Designing a minibinder against an Rpn family nuclease

The binder covered a largely helical surface of its target, where hydrophobic side chains lay among charged ones and neighbouring loops formed a rim. The target was an Rpn family recombination-promoting nuclease/putative transposase from Bacillaceae, possibly a single domain of it, and the binder was a helical protein of 87 residues. All structures and outcomes here were computed rather than measured, so real binding may differ.

Target sequence: MDFYGIDTAPIVGVEPTDLPVIDVNDSRMDFVFLLEDDSYLHIEFQTTFKISDLERFKLYDAALYDQKKRRIYTYVVYGADINEAEEFLDHGSIQYRAHAIYMKGYDGDVIFDRLAKKIHNRETLTDEEQLQLIFLPLMHTKKEREELATDVVELAHQIEDENQRFRLIGATVGIGDKFLADSYIKKCWRC

Starting binder sequence: NREEDRYEQYQMYQAIKILLRLQEERGVNFSPLVLWFIRDFLRSKNPENRLFGIKLLKEFGRYFKGEEYEEIKELAKRVAEIERKER

Each variant was made from the best design so far, called the working design, and compared with it. Swaps always refer to binder residues.

The first variant combined Q11E and N49Y, and predicted binding improved over the starting design. In helix 3, N49 had hydrogen-bonded to target E162; the tyrosine lay against target E162 and F166 and hydrogen-bonded to target N163. Position 11, in helix 1, only grazed the target before and after. The tyrosine's broader contact was a plausible source of the gain, but neither swap was tested alone. Both were carried forward.

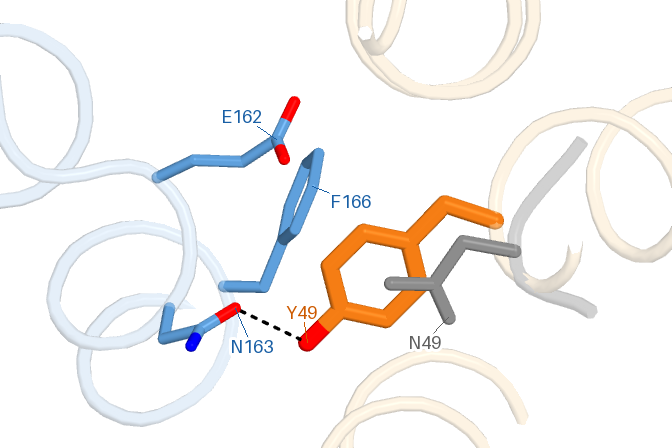
N49Y with target E162, N163 and F166, showing the old side chain in gray, the new one in orange and target residues in blue. Each close-up shows one of several predicted models, with close polar atoms joined by dashes; the text counts only contacts that most of the models share.

With S44A introduced, the predicted affinity held steady. This loop serine had hydrogen-bonded to target E162, which alanine only brushed. The backbone of binder K45 and N46 bonded to E162 instead, perhaps making up for the missing hydroxyl. The working design kept its serine.

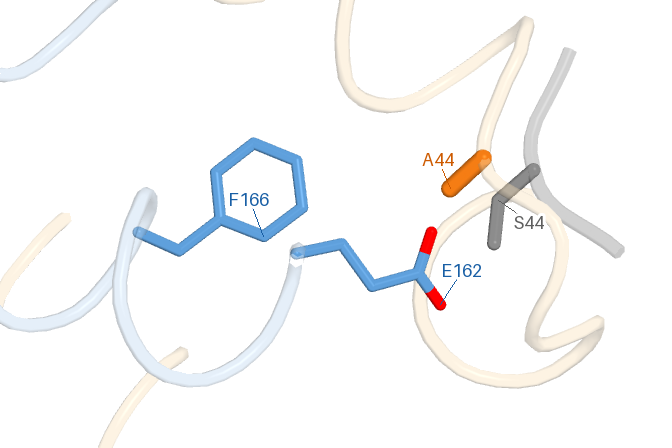
S44A with target E162 and F166.

Given Y10R, modelled binding rose. The helix 1 tyrosine had rested on target P16 and D18 and hydrogen-bonded to target R28, whereas the arginine found no lasting partner. The contacts therefore did not explain the gain. The swap joined the working design.

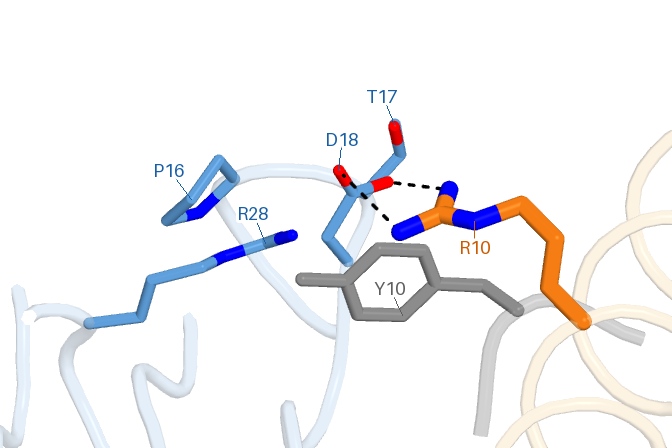
Y10R with target P16, T17, D18 and R28.

The Y49R swap sharply reduced predicted affinity and was discarded. The variant could not be placed reliably on the target, so nothing could be said about what replaced the tyrosine's contacts with target E162, N163 and F166. Since asparagine had been tolerated here, losing the ring was probably not the whole cause. A positive charge may have been unwelcome near a target helix already carrying R165 and R167.

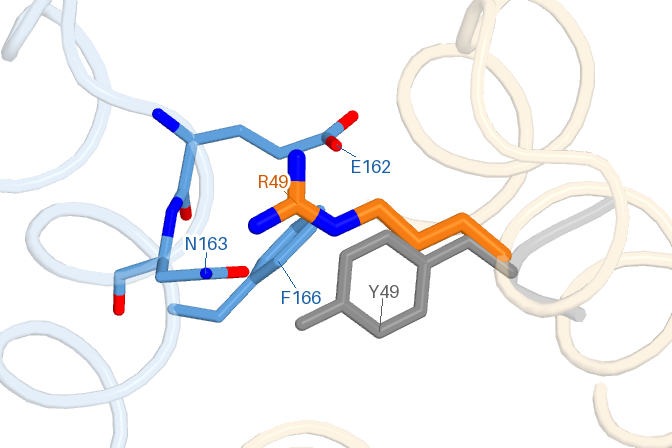
Y49R laid onto the earlier design's pose, with target E162, N163 and F166.

W36K was predicted to favor complex formation. In helix 2, both the tryptophan and the lysine leaned on target H157, so the contacts offered no clear reason. Lysine can pack through its methylene groups while leaving its charge in water, which may have suited this spot better than a bulky ring. The swap was kept.

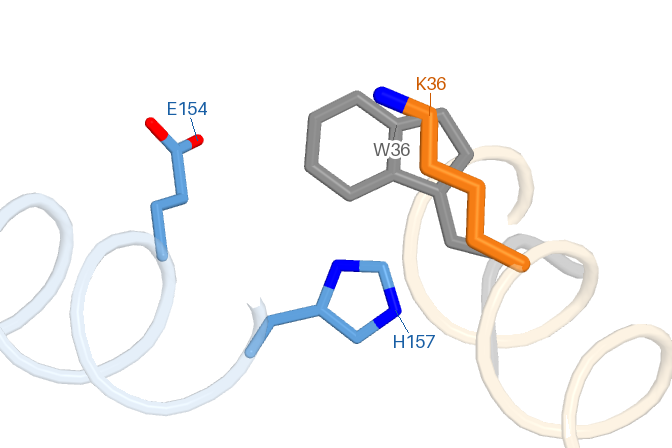
W36K with target E154 and H157.

With E11F, computed binding deteriorated relative to the working design. The glutamate had scarcely reached target G170, while the phenylalanine settled against it. Closer contact was not enough, possibly because an acid better suited the nearby target R28 and R167. E11 stayed.

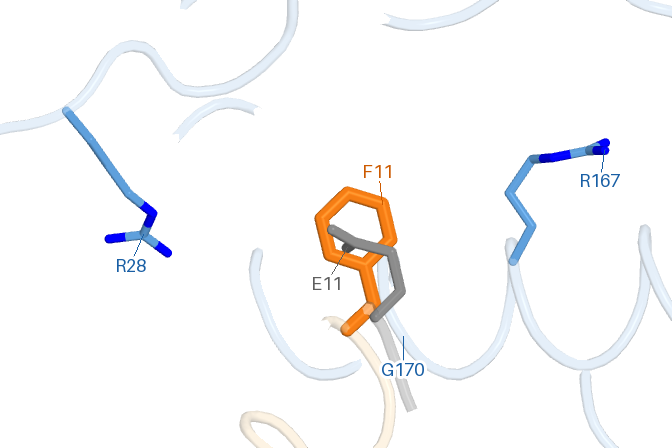
E11F with target R28, G170 and R167.

Once D40G was introduced, the expected affinity fell steeply. From helix 2, the aspartate had hydrogen-bonded to target H157, formed a salt bridge with target R165 and pressed against target F166. The variant had no dependable bound structure. Glycine has no side chain to make those interactions and also tends to destabilize helices, so either effect could have contributed. D40 was retained.

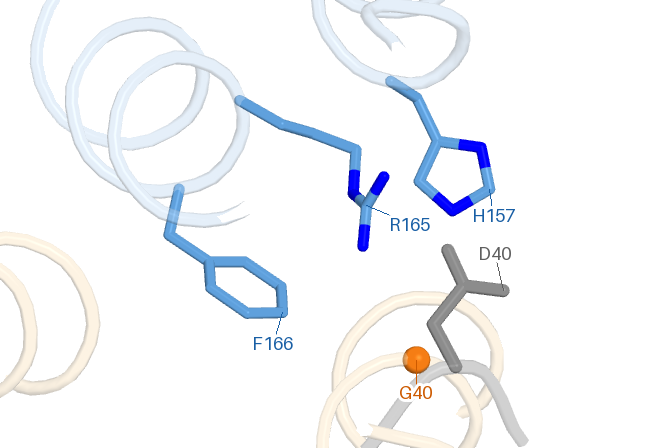
D40G with target H157, R165 and F166.

Predicted binding dropped a long way with L19Y. The helix 1 leucine had made a hydrophobic contact with target V173, and with tyrosine no convincing arrangement of the complex emerged. A longer, rigid side chain ending in a hydroxyl probably did not fit the space that leucine filled. The swap was rejected.

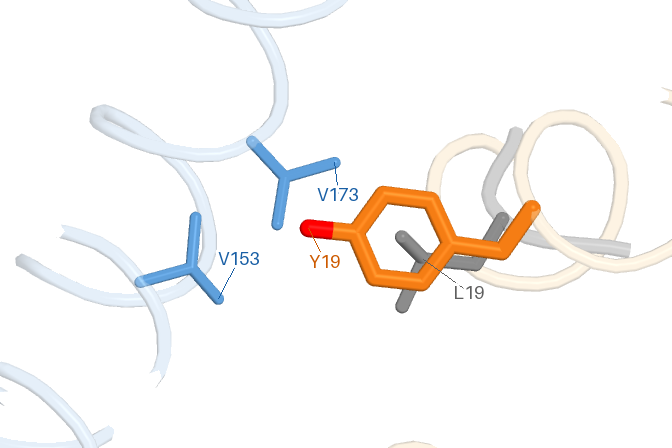
L19Y with target V153 and V173.

The F41I swap was neutral with respect to predicted affinity. Phenylalanine and isoleucine both reached from helix 2 to target F166, suggesting that this contact needed a hydrophobic group but not necessarily an aromatic one. The working design kept F41.

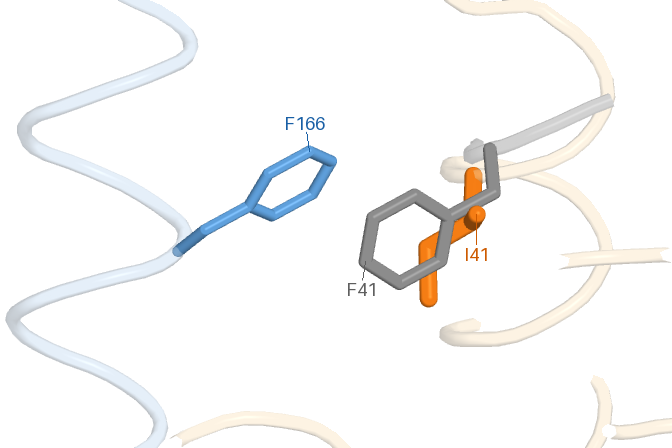
F41I with target F166.

Q14R favored complex formation in the prediction and was carried forward. The helix 1 glutamine had made no consistent contact. The arginine lay along target R28, and elsewhere binder R26 gained contact with target A181. Like charges usually repel, but the flat ends of arginines can stack, and the nearby target D18 may have offset the electrostatic cost.

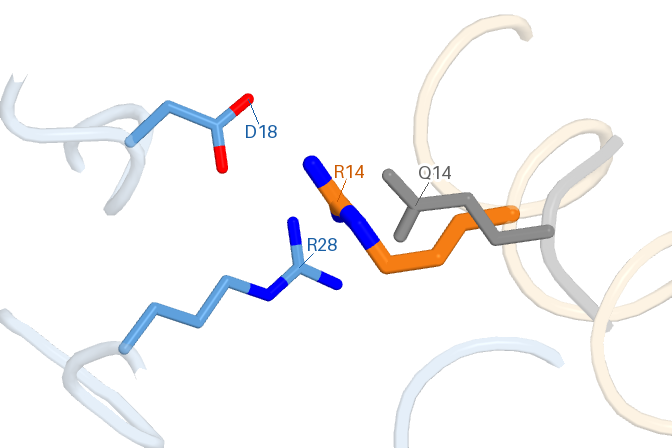
Q14R with target D18 and R28.

With D40I, modelled binding deteriorated greatly, and the working design was left unchanged. In place of the aspartate's interactions with target H157, R165 and F166, there was no trustworthy binding mode to inspect. Isoleucine offers bulk for packing, yet it failed as glycine had. Together the two variants suggested that the carboxylate itself mattered.

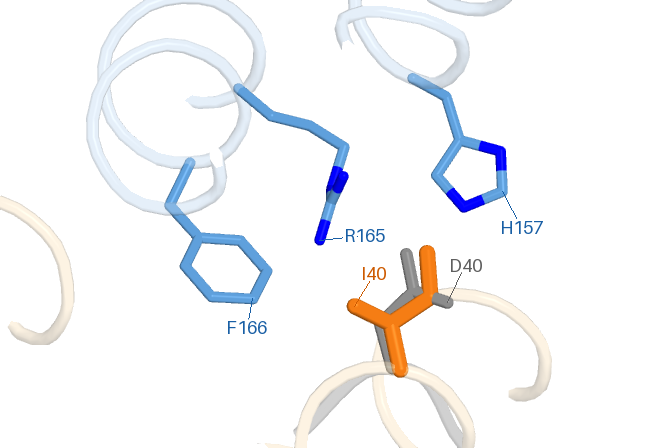
D40I laid onto the earlier design's pose, with target H157, R165 and F166.

With A15F introduced, the computed affinity fell sharply. The helix 1 alanine had sat against target V173, close to target G170 and G174, and the variant's position on the target was uncertain. Glycines let a neighbouring helix approach closely, so a phenyl ring probably had no room here. A15 stayed.

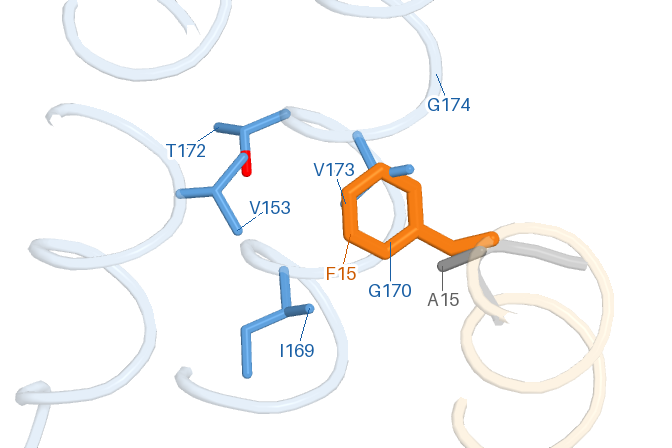
A15F laid onto the earlier design's pose, with target V153, I169, G170, T172, V173 and G174.

Given F41Y, predicted binding dropped steeply. The ring still met target F166, but contacts shifted elsewhere: binder Y7 and E8 lost their packing against target R167 and N163, respectively, while binder V28 and F30 reached target A181 and binder D40 pressed against target H157. Because isoleucine had been tolerated, the likely problem was the added hydroxyl, which may have been costly to bury or have nudged the binder aside. The swap was dropped.

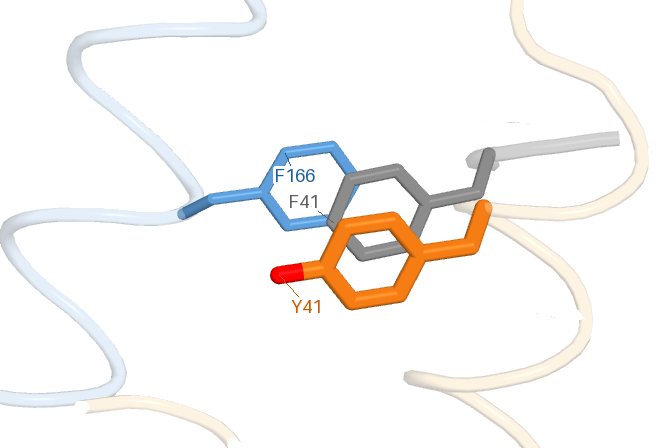
F41Y with target F166.

The R26Y swap reduced the expected affinity. Near the end of helix 1, the arginine had touched target A181 and hydrogen-bonded to its backbone. Tyrosine lay against target A181 and Y184 without that bond, and binder Y7 and R10 gained contact with target P16. The extra packing may not have repaid the lost bond or charge. R26 was retained.

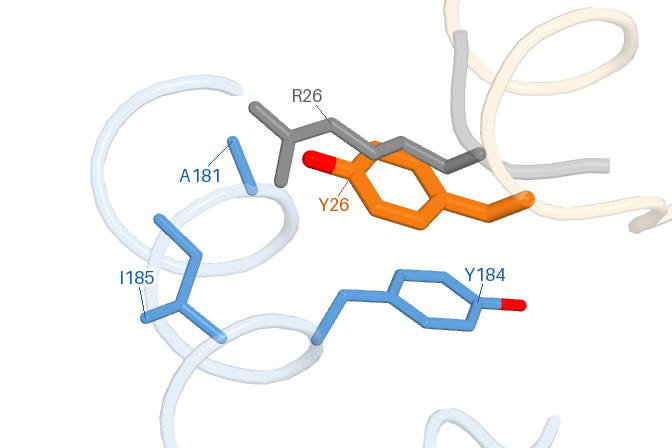
R26Y with target A181, Y184 and I185.

M12V and Y49V together were predicted to disfavor complex formation strongly. In helix 1, M12 had covered target F166 and I169, while Y49 had engaged target E162, N163 and F166. The variant gave no reliable complex. Short, branched valines may have fallen short of F166 or weakened their helices, but the loss could not be assigned to either swap. Neither was kept.

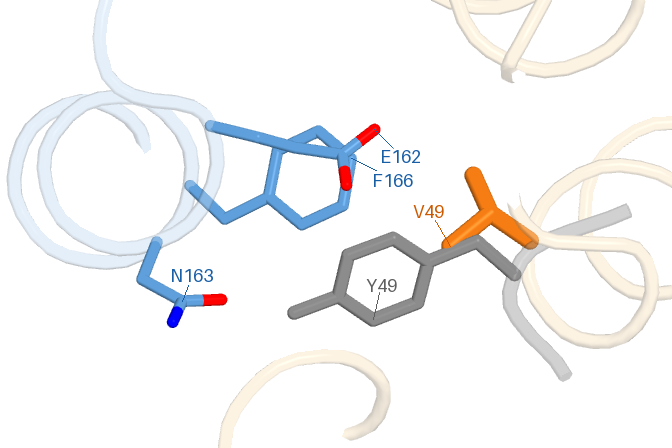
Y49V with target E162, N163 and F166.

With L22F and L33F, computed binding deteriorated greatly. In helix 1, F22 kept the leucine's contact with target L180 and added target D177. In helix 2, L33 had only skimmed target V153, whereas F33 met target T150, Y184 and W189. Binder R26 lost its packing against target A181. The larger rings may have disturbed how the helices sat, although their separate effects were unknown. Both leucines stayed.

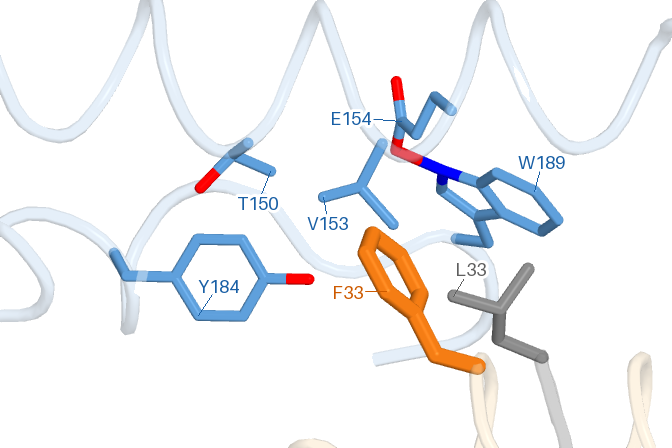
L33F with target T150, V153, E154, Y184 and W189.

With E8D introduced, the predicted affinity fell. The helix 1 glutamate had lain across target N163 and F166 and formed a salt bridge with target R167. Aspartate kept that bridge, and binder E4 also paired with R167, but the shorter side chain now packed against R167 alone. This suggested that reaching N163 and F166 mattered. The swap was not adopted.

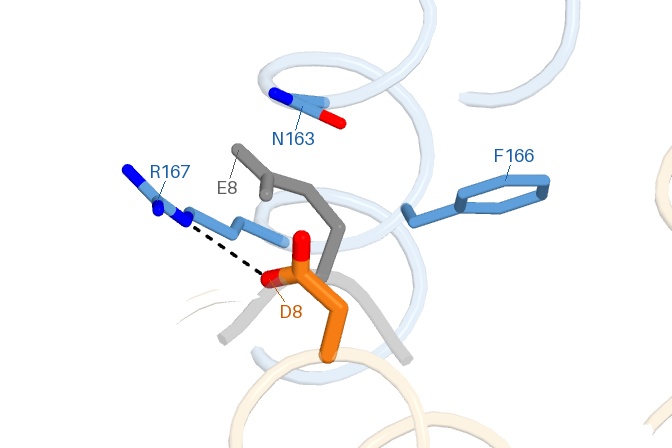
E8D with target N163, F166 and R167.

Given E8I, modelled binding rose. Isoleucine gave up the glutamate's salt bridge but nestled against target N163, F166 and R167. Binder E4 took over the pairing with R167 and also touched N163, while binder R26 lost its packing against target A181. Read alongside E8D, this implied that position 8 contributed more through packing than through charge. The swap was kept.

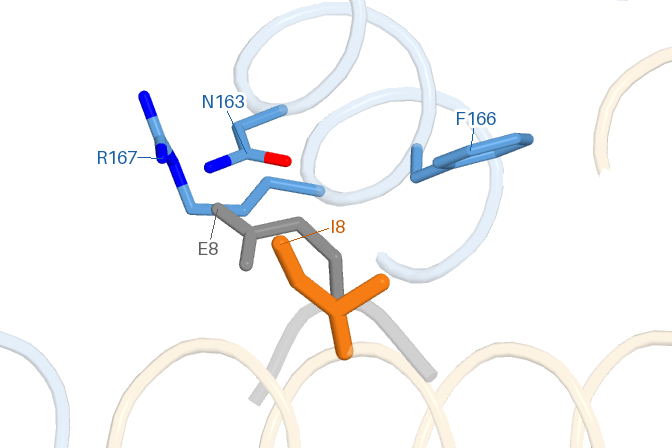
E8I with target N163, F166 and R167.

That variant was the best design overall. It carried E8I, Y10R, Q11E, Q14R, W36K and N49Y, had a confidently modelled interface, and was predicted to bind far better than the starting design.

Final binder sequence: NREEDRYIQREMYRAIKILLRLQEERGVNFSPLVLKFIRDFLRSKNPEYRLFGIKLLKEFGRYFKGEEYEEIKELAKRVAEIERKER

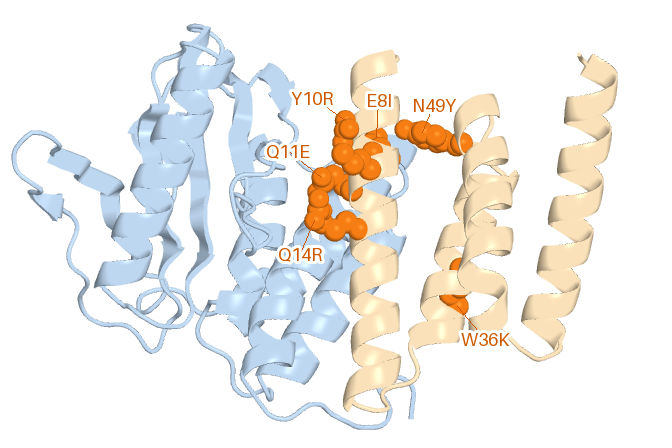
The whole final complex, with the target in pale blue, the binder in pale orange and the side chains that differ from the start as orange spheres.

Taken together, the predictions favored a binder that surrounded target F166 with nonpolar surface. The final design supplied it with isoleucine at 8, methionine at 12, tyrosine at 49 and phenylalanine at 41, where isoleucine had served about as well. Beside this cluster, the predictions favored aspartate at 40 to meet target H157 and R165. Against target V173, they favored a small residue at 15 and leucine at 19.

Around that core, the predictions favored charged side chains, including arginine at 10, 14 and 26 and lysine at 36. In the final model, binder E4, E11, R14 and R21 formed salt bridges with target R167, R28, D18 and D177, respectively. The changes to avoid were removing the acid at 40, shortening the side chain at 8 to aspartate, adding a hydroxyl at 41, placing arginine at 49, and putting valine at both 12 and 49. New aromatic rings at 11, 15, 19 or 26, or at 22 and 33 together, also lowered predicted binding, even where they touched more of the target.